# A helical minibinder on beta-hydroxyacyl-ACP dehydratase

The surface this binder covers on beta-hydroxyacyl-ACP dehydratase, from Actinomycetes, runs from a loop rich in histidine and proline, across the start of a helix, to neighboring strands and the C-terminal tail. The binder has 68 residues in three helices, of which the first two make most of the contacts. All structures and effects on binding here are a prediction model's presumably reasonable guesses, not measurements.

Target sequence: MLEYADLTAILPHRHPILQVDRVLEVEPGRRIVATKAVTGTEPCFAGLAEGLPQSAYAYPAALIVESLGQAGAVLWLLSAQAGGETPEGTLVFGAARDFEFLGAAYPGDVLRHEVVVESLKPNSAVMRGETWVGERRIAVVGSMLAVARPDTELAAGPTG

Starting binder: SLNEKIFNKVLFVFTYYLQKQVKKSPKKVDELMSIWDKALFVINNEKDDKIKEKLEKEAIKQLKEVGQ

Structure prediction before any mutation:
């Protein structure tokens, strides 16, 4: 199990970008189970009008995917370290395919991300992932490509 | 904070266009994801608030152009 302090040592993401709270299980080179609690104090809920229905407080679908991707980044970084390698640069997801948005999460829910490695190389990985709230599967990313990119490429213009 | 405000503004636009294109155009989804990734990198690492505000506007413009 990895706690939030461990995650801040592994990932470069900081508030409000870091979207993973805890790792429950990790098998380097194979799979990870990580969680993100959704709270009423999330930045994405700031400034909403009064009197809105419950549906207005759905955690944004793009953040569910971002959180799932960060769980994948933890898996990839730990898998590379277990293989005796230290990737250089910044991890980005270069291609993601077969997104499905199946349900929503609300304040009080806990996102559980389950990511598996399909292919692992020194500077890249292909993974797939699912996000659950309890017994409900709310999102799927059928294929994710994770690559390490030099920071100079990210700073030079639009990513790609 | 400024980081939270910029994050939310870019997030709102990105979420809209991502959901619009996710079942229509894999190429547009890849481009939207790239713009999003760069925006997060800037929010996370840039110290100059005026530079971040400029890049926010550029990211939103690009998301709208690609996501149509």

Each step makes substitutions in the current lead, the best binder so far, and is judged against it. The starting binder is the first lead.

## The central helix and its flanking loops

The first step pairs S34E with W36F. Binder Ser34 has no steady partner, while Trp36 donates a hydrogen bond to target Glu66. The modelled interface deteriorates sharply, and the binder can no longer be placed reliably. Phenylalanine lacks the indole NH needed for that bond, although the added negative charge could also contribute.

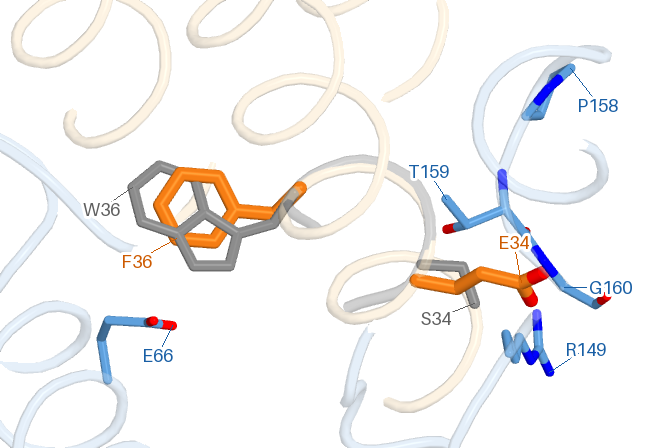
W36F and S34E are shown with target Glu66, Arg149 and Pro158, with old side chains gray, new ones orange and target residues blue. In every panel, a dashed line is a polar contact in that particular model; a bond that most other predictions lack is treated as absent in the text.

Next come E4D and L40Y. Binder Glu4 hydrogen-bonds to target His15 and rests against Pro16 and Pro43; binder Leu40 touches target Ile17 and Glu66. The variant is predicted to bind much more weakly, with no dependable pose. Aspartate may fall short of the histidine, or tyrosine may crowd the leucine's space.

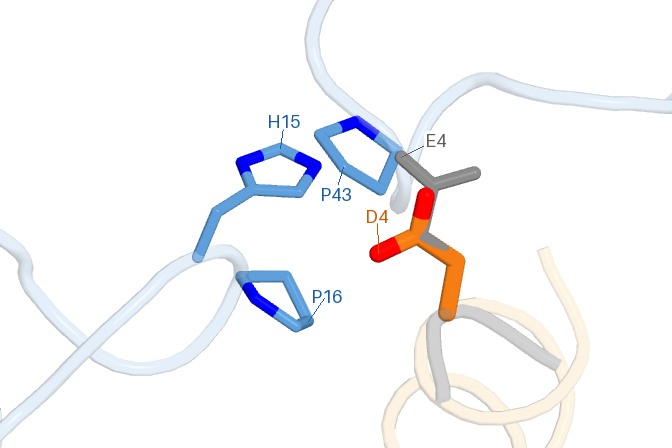
E4D is shown with target His15, Pro16 and Pro43.

N8D and L11Y alter the first helix, where Asn8 bonds to the backbone of target Pro43 and Leu11 lies against target Pro60 and Leu63. The pair is computed to be strongly unfavorable, leaving the placement uncertain. Proline's backbone offers only a carbonyl, to which a charged aspartate cannot donate a hydrogen bond. That loss or the tyrosine's bulk could be responsible.

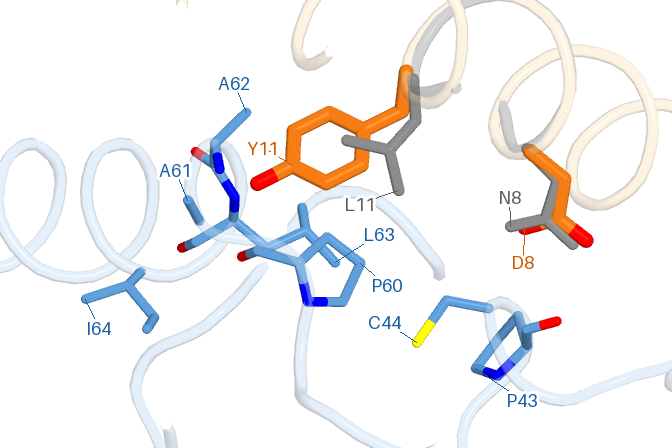
N8D and L11Y appear with target Pro43, Cys44, Pro60 and Leu63.

D30L and N44Q sit toward opposite ends of the second helix. Binder Asp30 touches target Ala95 and forms a salt bridge with Arg97, while binder Asn44 bonds to the backbone of target Pro12 and Arg14. The modelled interface deteriorates greatly. The binder adopts a different pose, with Leu30 on target Pro16 and Pro43 and Gln44 grazing target Ala61 and Phe101. The original polar contacts may help set its orientation.

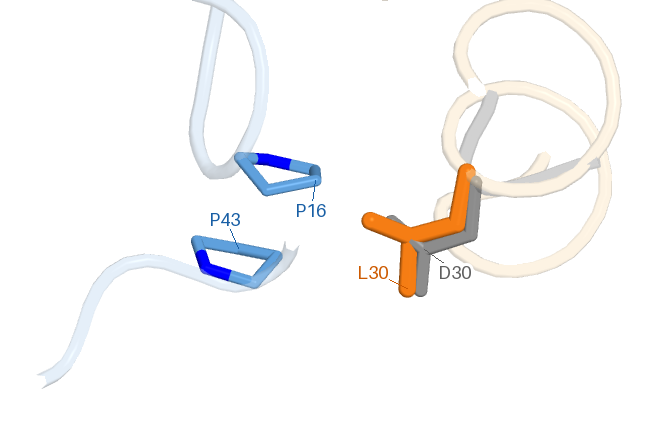
D30L is shown with target Pro16 and Pro43.

The next step combines L11Y with T15W, replacing side chains that touch target Pro60 and Leu63, and Ala62, respectively. Predicted binding is far weaker, and no convincing pose emerges. Two large rings a helical turn apart are probably too much for this close approach to the target's helix.

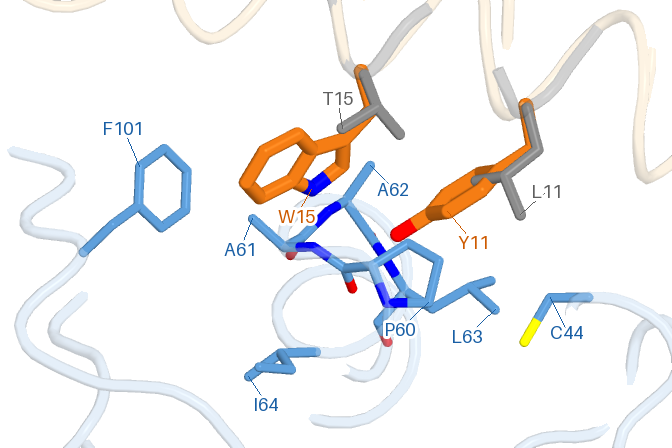
T15W and L11Y appear with target Pro60, Ala62, Leu63 and Phe101.

## The rim of the site

F41D accompanies N44Q. Binder Phe41 lies against target Asp151 and Leu154, and binder Asn44 holds the backbone around target His13. These substitutions are computed to be highly unfavorable, and the pose becomes unreliable. Aspartate would replace a nonpolar contact with a negative charge near another acid, while glutamine may overshoot the backbone it needs to meet.

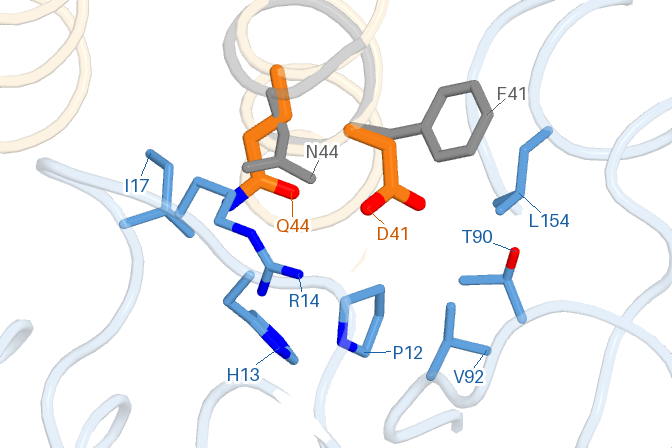
N44Q and F41D are shown with target Pro12, His13, Arg14 and Leu154.

L18R and F41R replace binder Leu18, which touches target Ala62 and Phe99, and the ring beside target Leu154. This variant is predicted to bind more weakly. It docks differently, with Arg18 forming a salt bridge to target Glu66 and Arg41 only brushing target Pro60. The new ion pair apparently does not repay the lost hydrophobic packing.

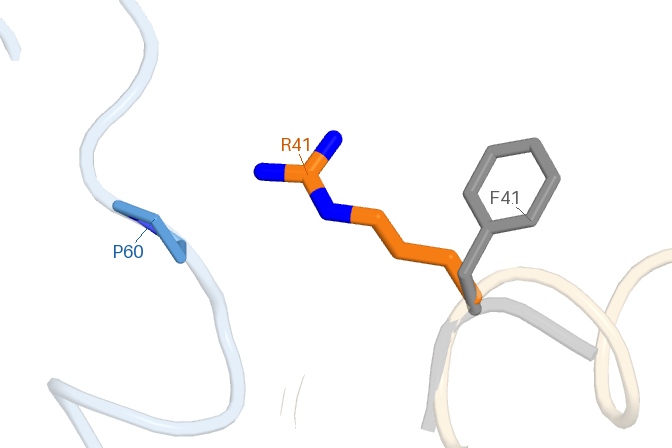
F41R is shown with target Pro60.

F7L and D30Q change binder Phe7, which covers target Pro16, Ile17 and Leu63, and the aspartate paired with target Arg97. The modelled interface deteriorates severely, with no trustworthy placement. Leucine may underfill the nonpolar patch, and neutral glutamine cannot keep the salt bridge.

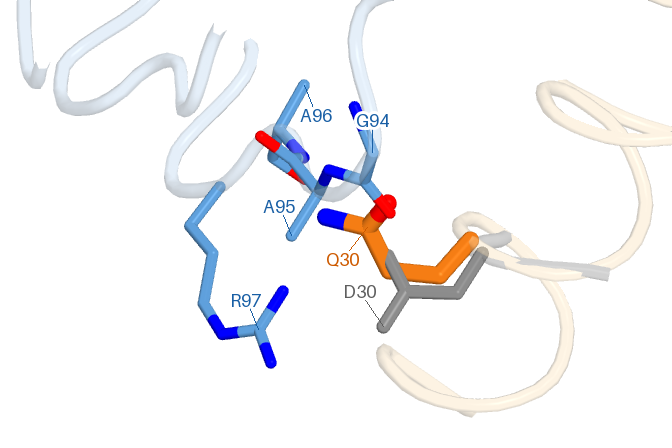
D30Q appears with target Gly94, Ala95, Ala96 and Arg97.

T15N and S34V follow. Binder Thr15 touches target Ala62, whereas binder Ser34 makes no lasting contact. Much weaker binding is predicted, and the pose is unresolved. The contacts offer little explanation, though both incoming residues are relatively poor helix formers.

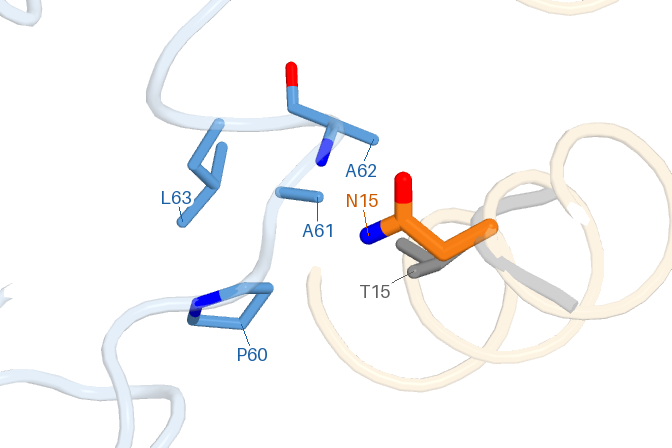
T15N is shown with target Pro60 through Leu63.

F7M and S34L exchange the ring over target Pro16, Ile17 and Leu63, along with that same unengaged serine. The combination is computed to be very unfavorable and gives no reliable docking. Like leucine, methionine may be a poor stand-in for a flat aromatic face, but neither replacement is tested alone.

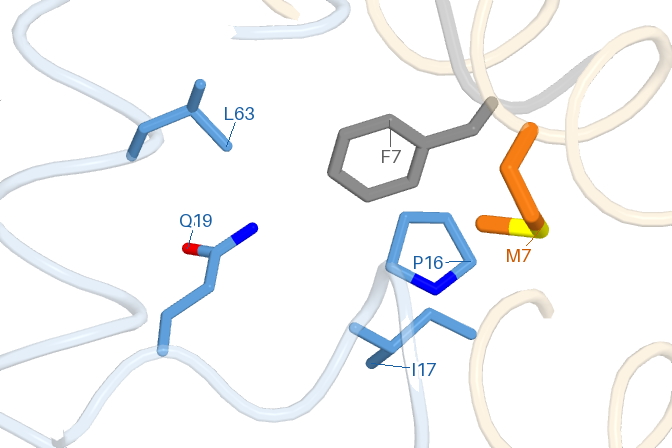
F7M appears with target Pro16, Ile17, Gln19 and Leu63.

K38T and Q62V both face the target's tail: binder Lys38 lies along target Gly157 and Pro158, and binder Gln62 also meets that proline. The modelled interface deteriorates markedly, leaving the binder's position in doubt. Short, beta-branched side chains may fail to reach the tail, and they also suit helices less well.

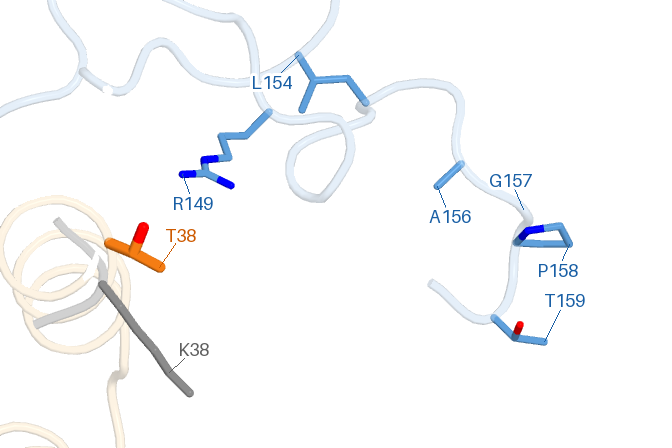
K38T is shown with target Leu154, Gly157, Pro158 and Thr159.

## Exposed backbone and the area around target Glu66

T15Q and N44Q lengthen the binder side chains that meet target Ala62 and the backbone of target Pro12 and Arg14. The result is predicted to bind far more weakly, without a settled pose. Every variant carrying N44Q has fared badly, which suggests that asparagine's reach matters, although a second substitution is always present.

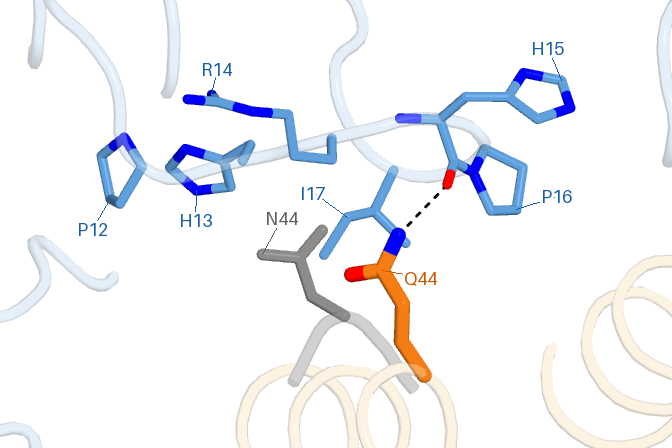
N44Q appears with target Pro12 through Ile17.

D37Y comes with F41W. Binder Asp37 sits close to the like charge of target Glu66, and binder Phe41 contacts target Asp151 and Leu154. Together the substitutions are computed to be strongly unfavorable, and the binder cannot be positioned with confidence. Any relief from removing the charge may be outweighed by two bulky rings on adjacent turns.

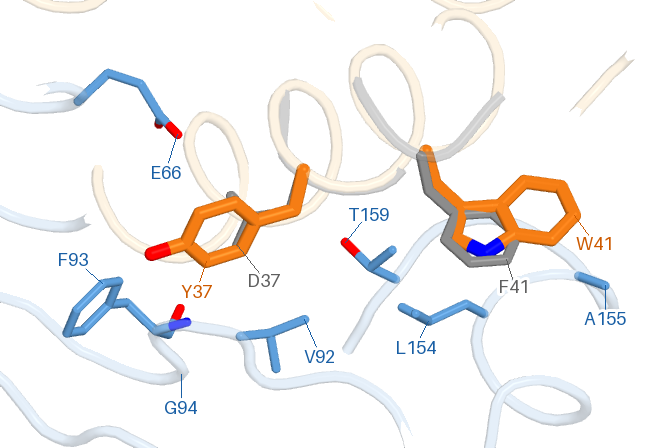
F41W and D37Y are shown with target Glu66, Val92, Phe93 and Leu154.

T15D and D37Q replace the threonine against target Ala62 and the aspartate near target Glu66. The modelled interface improves greatly, and this variant becomes the current lead. Binder Asp15 hydrogen-bonds to the backbone of target Ala61 and Ala62. Binder Gln37 lies against target Val92 and Phe93 and bonds to the latter's backbone, while binder Phe12 gains contact with target Cys44.

The first turn of a helix exposes backbone NH groups, so a short carboxylate plausibly caps it better than the neutral residues tried at binder position 15. Glutamine at 37 probably relieves repulsion without tyrosine's bulk. The credit cannot be divided, and both substitutions are carried forward.

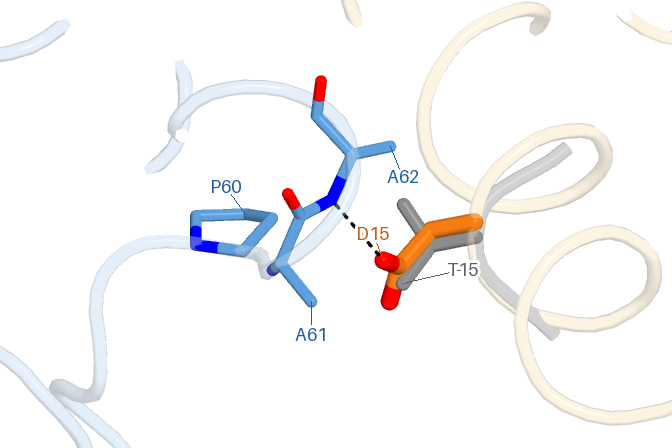
T15D is shown with target Pro60, Ala61 and Ala62.

## The target's tail and the binder's first helix

On this new background, K38Y and V42Q replace the lysine along target Gly157 and Pro158 and a valine that only skims target Leu154. Binding is predicted to be much weaker. Binder Tyr38 keeps the tail contacts and adds a bond to the backbone of target Gly157, while binder Gln42 finds no steady partner. Elsewhere, binder Gln19, Pro26 and Gln37 lose their packing against target Ala61, Arg97 and Val92, respectively. A local gain seems to cost the wider fit.

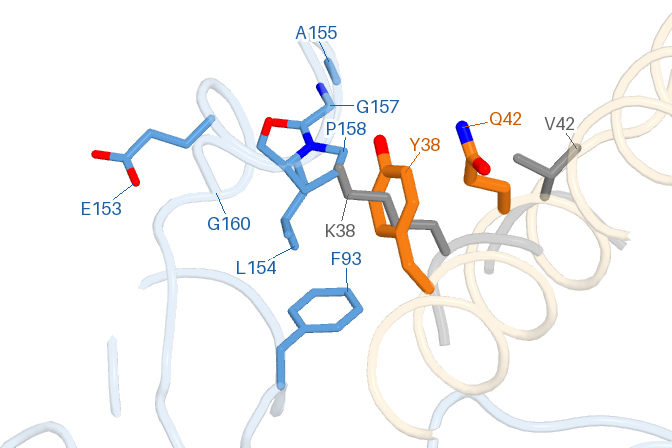
K38Y and V42Q appear with target Leu154, Gly157 and Pro158.

F14L and E58K alter binder Phe14, which touches target Ala62, and binder Glu58, which touches target Thr159. The modelled interface deteriorates substantially. Leu14 keeps its contact, Lys58 does not, and the pose shifts. Despite some new packing elsewhere, binder Phe12 leaves target Cys44 and binder Asp15 loses its backbone bonds. Losing that helix cap may explain much of the decline.

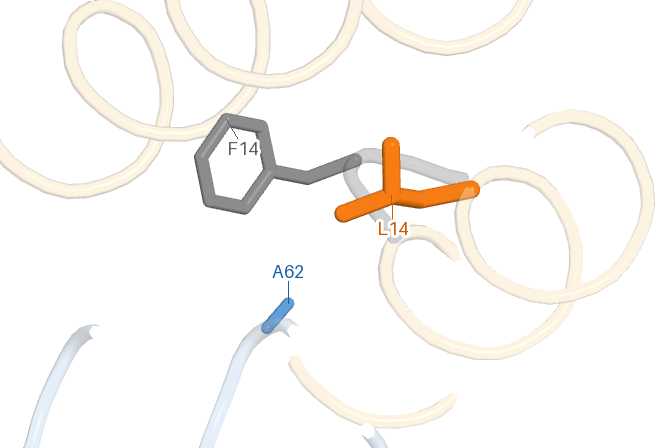
F14L is shown with target Ala62.

F41H is paired with Q62G. In the current lead, Phe41 covers target Asp151, Leu154 and Ala155, and Gln62 touches target Pro158 and bonds to its backbone. Predicted binding is essentially unchanged, so the lead stays. Binder His41 retains only target Leu154 and binder Gly62 disengages, while binder Leu11 and Met33 pick up target Pro60 and Phe99. Either the lost contacts contribute little or the gains offset them.

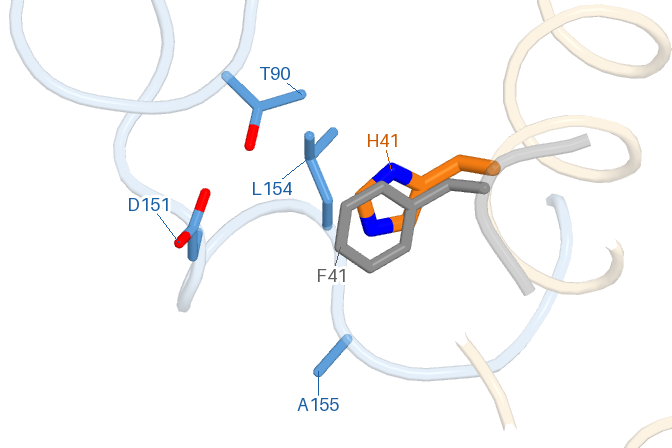
F41H appears with target Thr90, Asp151, Leu154 and Ala155.

F12K and Q62M replace the ring on target Cys44 and the glutamine bonded to target Pro158. The variant is predicted to bind more tightly and takes over as the lead. Binder Lys12 has no steady contact, binder Met62 lies across target Pro158 and Thr159, and binder Leu11 gains target Pro60. Methionine may suit the proline's nonpolar ring, and lysine may suit a partly exposed position, but their effects are not separated.

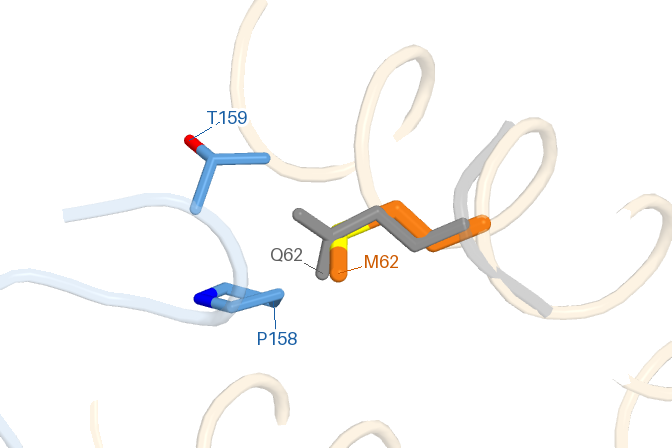
Q62M is shown with target Pro158 and Thr159.

## The whole interface

The best design overall carries F12K, T15D, D37Q and Q62M. Its interface is modelled with confidence, and it is predicted to bind far more tightly than the starting binder.

Final binder: SLNEKIFNKVLKVFDYYLQKQVKKSPKKVDELMSIWQKALFVINNEKDDKIKEKLEKEAIKMLKEVGQ

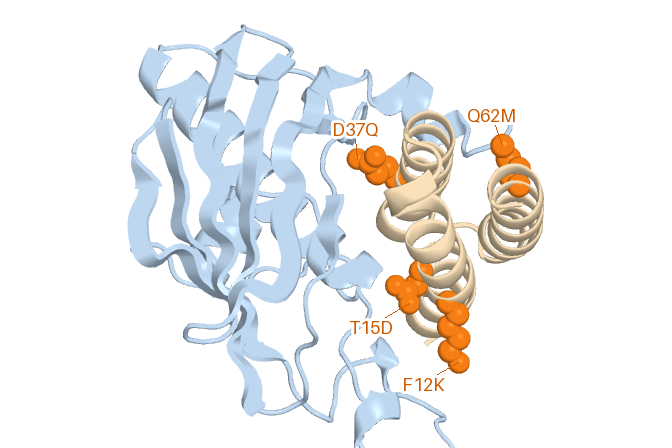
The final complex is shown with the target pale blue, the binder pale orange and the side chains that differ from the start as orange spheres.

The predictions favor polar side chains that meet the target's backbone. Binder Asp15 caps the helix at target Ala61 and Ala62, binder Gln37 reaches target Phe93, and binder Asn8 and Asn44 hold target Pro43 and the loop at Pro12. Side-chain hydrogen bonds from binder Glu4 to target His15 and from binder Trp36 to target Glu66 also appear worth keeping.

Around these bonds, the favored design has nonpolar packing: aromatic rings at binder positions 7 and 14, and leucines at 11, 18 and 40. Binder Lys38, Glu58 and Met62 line the target's tail. Binder position 41 accepts phenylalanine or, in one pairing, histidine, and position 12 needs no direct contact.

Because substitutions always come in pairs, the warnings for single positions are inferences. The predictions disfavor larger rings at binder positions 11, 15, 37, 38, 40 and 41, charges at 18 and 41, a longer amide at 44 and an acid beside target Glu66. They favor side chains just long enough to satisfy the target's exposed backbone while leaving the surrounding packing intact.